A leucine on a helix, touched by the strands of the starting minibinder, sits in the middle of this site on a cobalamin biosynthesis protein from Acetobacter. All structures here are predicted, and every verdict on binding comes from scoring those models rather than from measurement.

Target: MKFYRTIAGLGWNSHATAEQAVHIVQEMMCHYGVVNLTCLAVPAFKTSRQLAGDVAARLDVPLCWVNDAELADIQPLCLTYSDVARRLTGFASVAEGCALVAAGAEAQLYGPGQKHGGIVCALAGGKKA

Starting binder: GKYDGVSFEKIEEAVLKFVKEVAEQPEEERKRIIGSVNRVEIEGKKFYLQILPAEPVDGRKAFKVKLVAVGKKTEPLEFNPILN

Structure prediction before any mutation:
Amino acid sequence: MKFYRTIAGLGWNSHATAEQAVHIVQEMMCHYGVVNLTCLAVPAFKTSRQLAGDVAARLDVPLCWVNDAELADIQPLCLTYSDVARRLTGFASVAEGCALVAAGAEAQLYGPGQKHGGIVCALAGGKKA
Amino acid sequence: GKYDGVSFEKIEEAVLKFVKEVAEQPEEERKRIIGSVNRVEIEGKKFYLQILPAEPVDGRKAFKVKLVAVGKKTEPLEFNPILN
């Protein structure tokens, strides 16, 4: 199966660092045999633009901001859900949701989002729109 | 009834056609499409469509379907098509 888009989606808390986020993204890429990313998908409601920008720069990929409406629509189609994330952000599945939205046509998660410290990362593939 | 202004009849017709086409694919293609989020248009309205595996019903192939109206903040429409 060939994907034309490969997306890393992130959700994070105030304690996350760019170094931690890059590490988790790279580990998941290795685990699923992903060589290149199309973009880093992040929620538009996050106020810390510096973290998202730093991670994207280190990974050498563009940012894809996922707005609240898109993230809300995709929630029922995610694999894993967090009550804590729902209470804190209004969305139970931020990383998976962002990845699925940004992946585009025939979007598919490589697997469930993985939590490491204050960061959740999910990978998704998709076809060109 | 209606969902996002499209009658249930039209929705069921479009979804059943899509599910039948998926069921007719080789196993490898079916595995790729099952679970994927598809972007579909029915009667000019946009939806997310996801097809999930389900237990056969009386020996007939069955699926779970989730349909989400794009941009409407509505609950997903869920149903279980059964094929011959």

That leucine is target L77, contacted by binder V37 on strand 1, Y48 and Q50 on strand 2, and K66 on strand 3. Each mutant is made from, and compared with, the template, meaning the best design up to that point. All mutations are in the binder.

G35I replaces a helix 2 glycine that has no lasting contact with the target. The mutant ranks better and becomes the template. I35 lies against target L79 and L109 and forms a backbone hydrogen bond with L109. Binder I34 now reaches target L79, V37 reaches target L100, and the R39 backbone pairs with target A105, while binder R32 and S36 let go of target E106. Covering the leucines and adding these backbone bonds probably outweigh the lost R32 salt bridge.

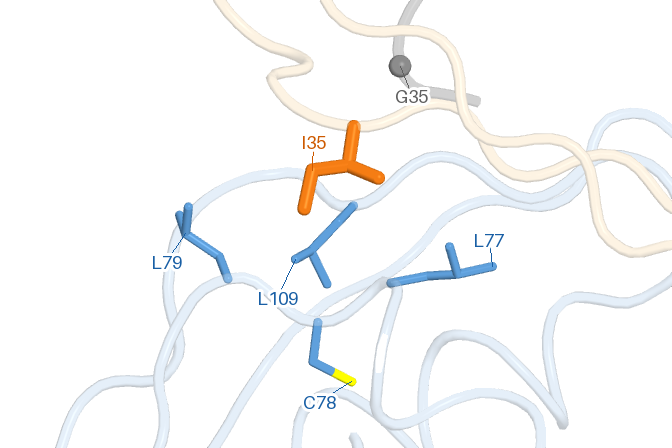
G35I beside target L77, L79 and L109, with the old side chain gray, the new one orange and target residues blue. These views use one predicted model apiece and draw its polar contacts as dashes; a bond that most other predictions lack is treated as absent in the text.

I35F puts an aromatic ring at the position touching target L79 and L109, and L83I alters a loop residue that stays clear of the target. The pair ranks far worse. No reliable pose emerges; the ring may be too bulky, though its effect is not separated from that of L83I.

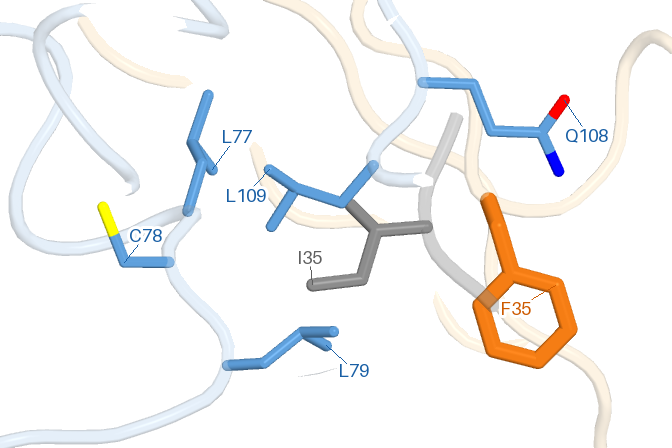
I35F with target L79, Q108 and L109.

I35L moves the branch point of the side chain resting on target L79 and L109. This mutant is far inferior by the score. L35 meets target Q108 instead, the contacts gained with I35 disappear, and binder R32 returns to target E106. Hydrophobicity alone seems insufficient: the fit likely depends on isoleucine's beta-branched shape.

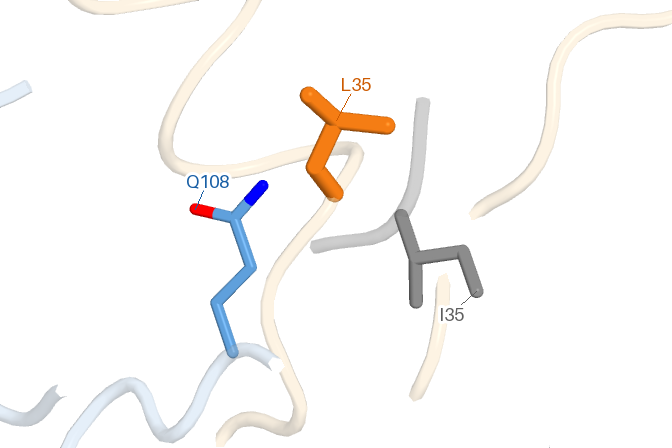
I35L near target Q108, with the old binder overlaid on the new pose.

R32Q removes the charge from a helix 2 residue that only grazes target Y32 and Y110. The ranking is essentially unchanged, and the template keeps R32. The glutamine is similarly peripheral, and binder I34 picks up target P112. The charge apparently matters little in this pose.

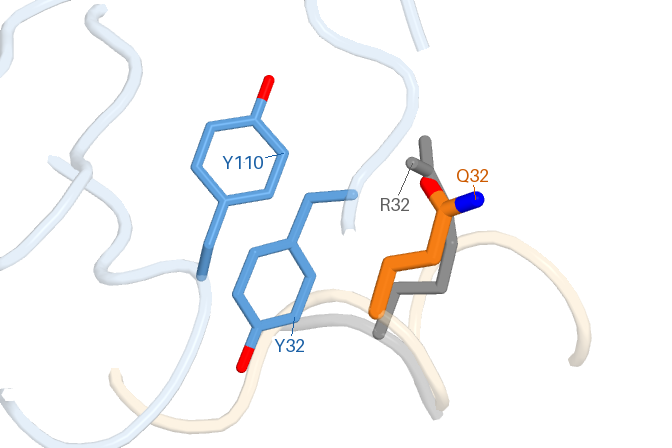
Binder R32Q with target Y32 and Y110.

Q25L changes a loop residue that brushes target Q108 and K127, while V37I enlarges the valine that sits on target L77 and L100 and pairs with the A107 backbone. The result is expected to be a much weaker binder. It cannot be placed with confidence. The extra carbon might crowd the paired strands, but either mutation could be responsible.

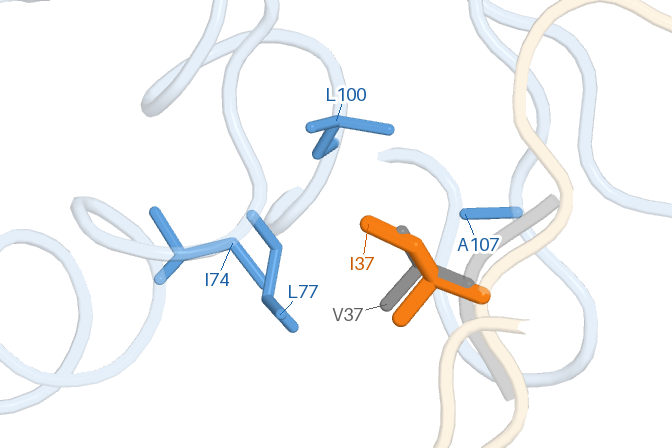
V37I among target I74, L77, L100 and A107.

Q50F replaces the strand 2 glutamine that rests on target L77 and hydrogen-bonds to its backbone, and V70P alters a loop residue just within reach of target D73. Together they rank far worse. The binder's position becomes uncertain. Phenylalanine's ring cannot supply that hydrogen bond, and proline may distort the loop, so both are plausible causes.

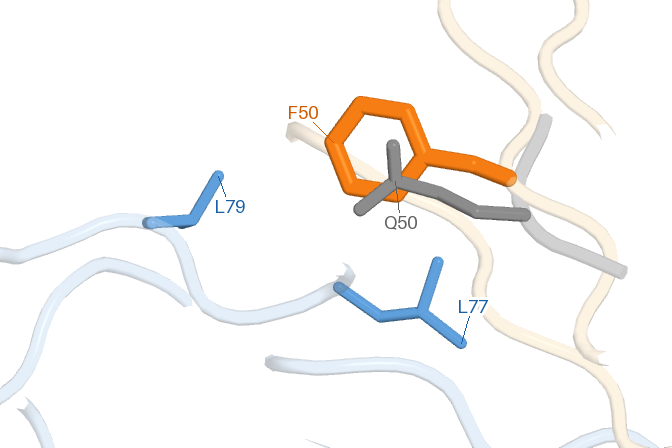
Q50F with target L77 and L79.

I35A shortens the side chain covering target L79 and L109, and V68S makes a strand 3 residue on target P76 and L77 small and polar. By the score, the mutant is greatly inferior. No convincing complex is predicted. Removing hydrophobic bulk from two patches is the likely reason, though the share of each is unknown.

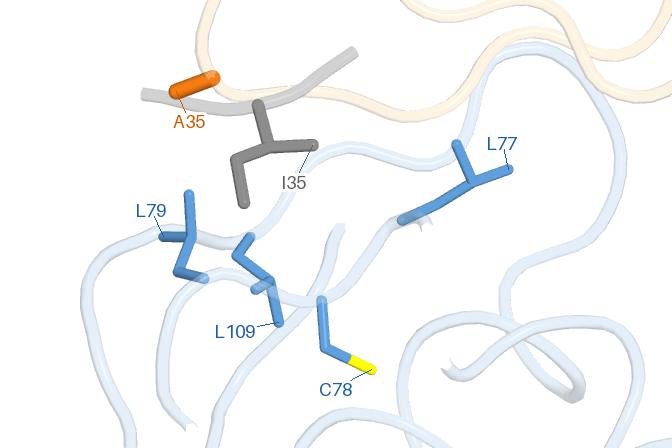
I35A with target L77, L79 and L109.

Q25I makes the loop position at the fringe of target Q108 and K127 hydrophobic. It underperforms heavily in silico. I25 just reaches target M1, and binder R39 loses its packing and backbone bond with target A105. This suggests a shifted pose, although the faint contacts at position 25 do not explain why.

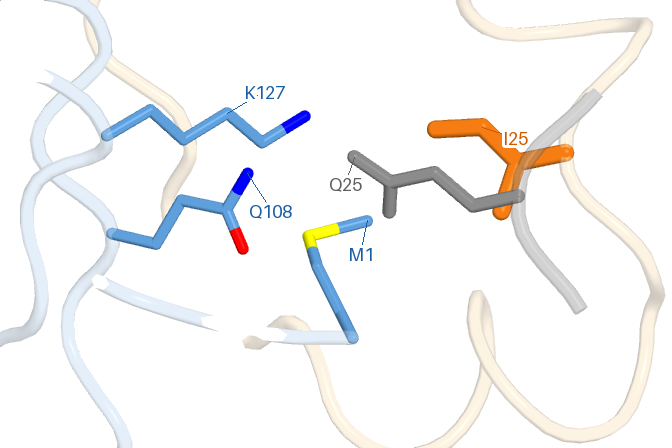
Q25I with target M1, Q108 and K127.

R39A truncates the strand 1 arginine that hydrogen-bonds to the target V101 backbone, lies along G104 and A105, and pairs its backbone with A105. The mutant ranks far worse, with no dependable pose. The long side chain probably secures this end of the strand in a way that alanine cannot.

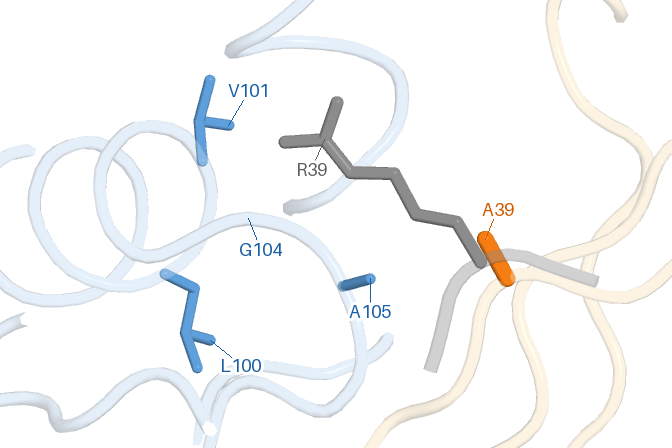
R39A with target V101, G104 and A105.

I34K puts a charge on a helix 2 residue that contacts target L79 and G111 and shares a backbone bond with L109. The score is about level, so I34 stays. The lysine merely skims target L109, which suggests that the I34 contacts are dispensable.

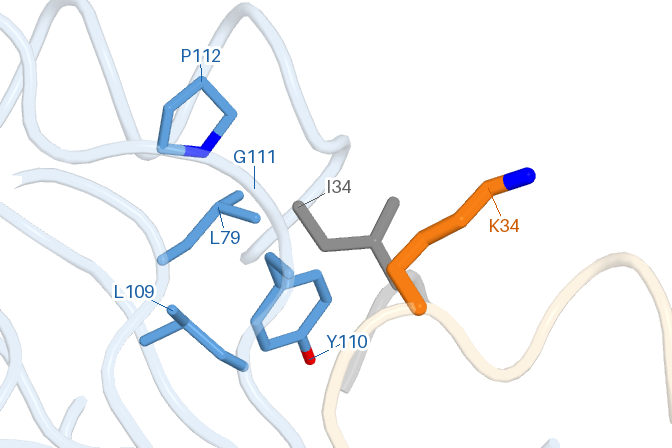
I34K with target L79, L109 and G111.

I35P places proline where isoleucine covers target L79 and L109 and bonds to the L109 backbone. A much weaker binder is expected. P35 leans on target Q108; binder I34 loses target L79 and R39 loses target A105, while binder R32 meets target M1 and V37 pairs with the target E106 backbone. Proline lacks both a backbone NH and isoleucine's reach, which likely unsettles the pairing.

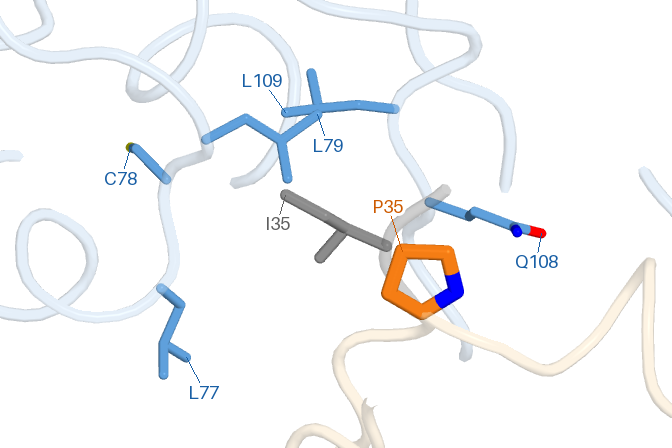
I35P with target L79, Q108 and L109.

K17E reverses a charge on helix 1 and K73L removes one from a loop; neither lysine touches the target consistently. This mutant outperforms the template in silico, and both mutations are carried forward. E17 stays off the interface, while L73 lightly brushes target A72 and D73. Such slight contacts do not explain the gain, and neither mutation can be credited alone.

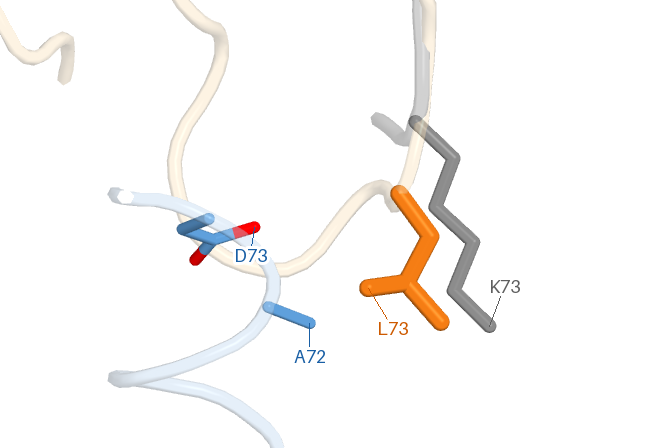
Binder K73L beside target A72 and D73.

V68A trims the strand 3 valine, which in this template sits against target D73 and L77. It ranks far worse. The model no longer settles on a placement, probably because alanine is too small to fill the space against the target helix.

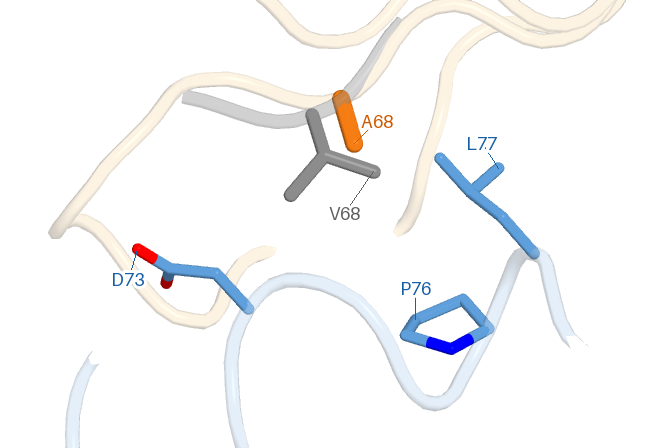
V68A with target D73, P76 and L77.

E29D shortens a helix 2 glutamate with no regular target partner, and L73E puts an acid at the loop position grazing target A72 and D73. The combination is inferior by the score. D29 touches target M1 and hydrogen-bonds to its backbone, but E73 keeps no contact and binder V68 loses target D73. Repulsion between binder E73 and target D73 is plausible, though not isolated from E29D.

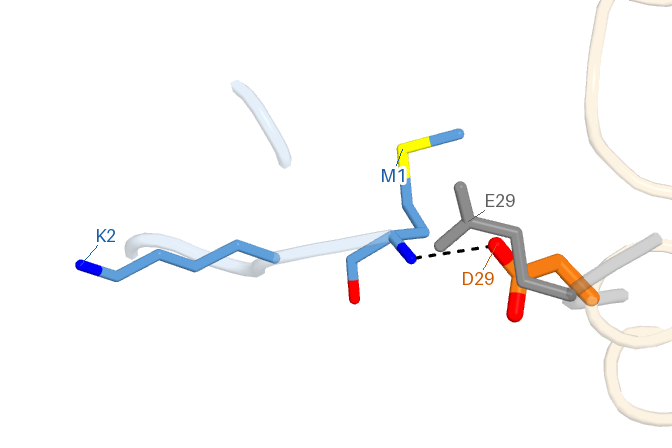
E29D with target M1 and K2.

I33L reshapes a helix 2 residue away from the interface, and V70I enlarges the loop residue at the edge of target D73. The mutant is expected to be a stronger binder and takes over as the template. L33 still has no stable target contact and I70 remains marginal, but binder I35 adds target Q108. A subtle repacking of the binder may be at work; the contacts do not say which mutation matters.

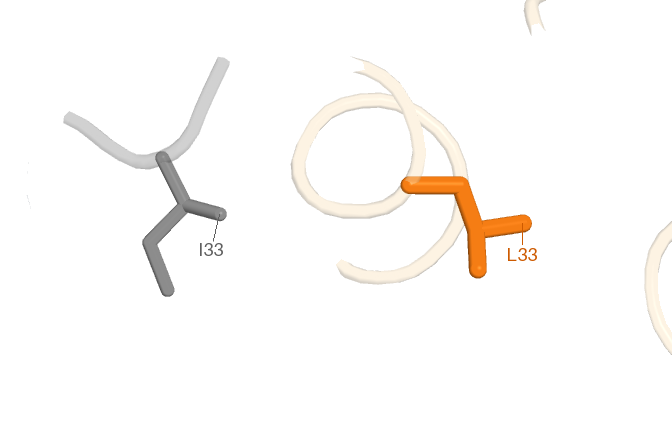
I33L, with the old binder overlaid on the new pose and no target residue near enough to draw.

S36E puts a longer, acidic side chain on a strand 1 residue skimming target A107 and Q108, while I70A shrinks the residue beside target D73. The pair underperforms by a wide margin in silico. No trustworthy pose results. Glutamate might crowd the strand pairing or repel target E106, but I70A may also contribute.

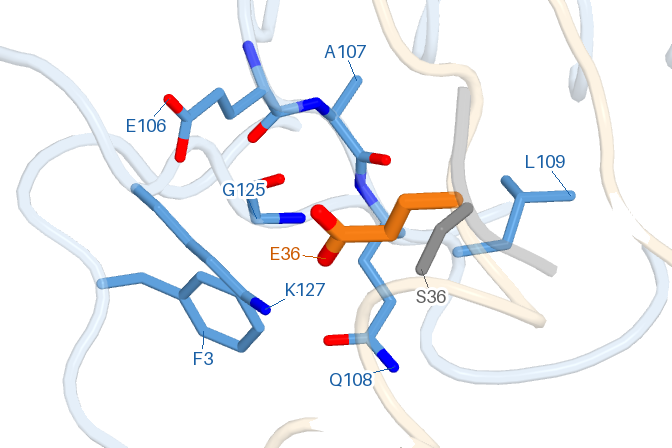
S36E overlaid on the template's pose, with target E106, A107, Q108 and K127.

The best design overall carries K17E, I33L, G35I, V70I and K73L. It ranks far better than the starting binder, and its interface is predicted with confidence.

Final binder: GKYDGVSFEKIEEAVLEFVKEVAEQPEEERKRLIISVNRVEIEGKKFYLQILPAEPVDGRKAFKVKLVAIGKLTEPLEFNPILN

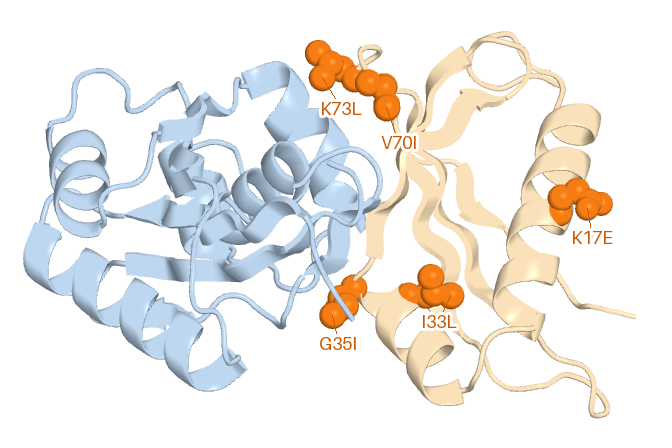
The whole final complex, with the target pale blue, the binder pale orange and side chains that differ from the start as orange spheres.

The predictions favor a binder that pairs its backbone with target A105, A107 and L109, through binder positions 39, 37 and 35, and covers the neighboring leucines with closely fitting side chains. Isoleucine is best among the residues tried at 35, over target L79 and L109. Valine at 37 covers target L77 and L100, and the long arginine at 39 reaches the target V101 backbone. On the target helix, binder Y48, Q50, K66 and V68 surround L77, with Q50 and K66 also donating hydrogen bonds to the target backbone and position 68 apparently needing more bulk than alanine offers.

Binder positions 32 and 34 tolerate the polar replacements tried. The predictions argue against leucine or proline at 35, alanine at 39 or 68, and isoleucine at 25. They also disfavor phenylalanine or alanine at 35, isoleucine at 37, phenylalanine at 50 and glutamate at 36 or 73, though less certainly, since each of these comes paired with another mutation.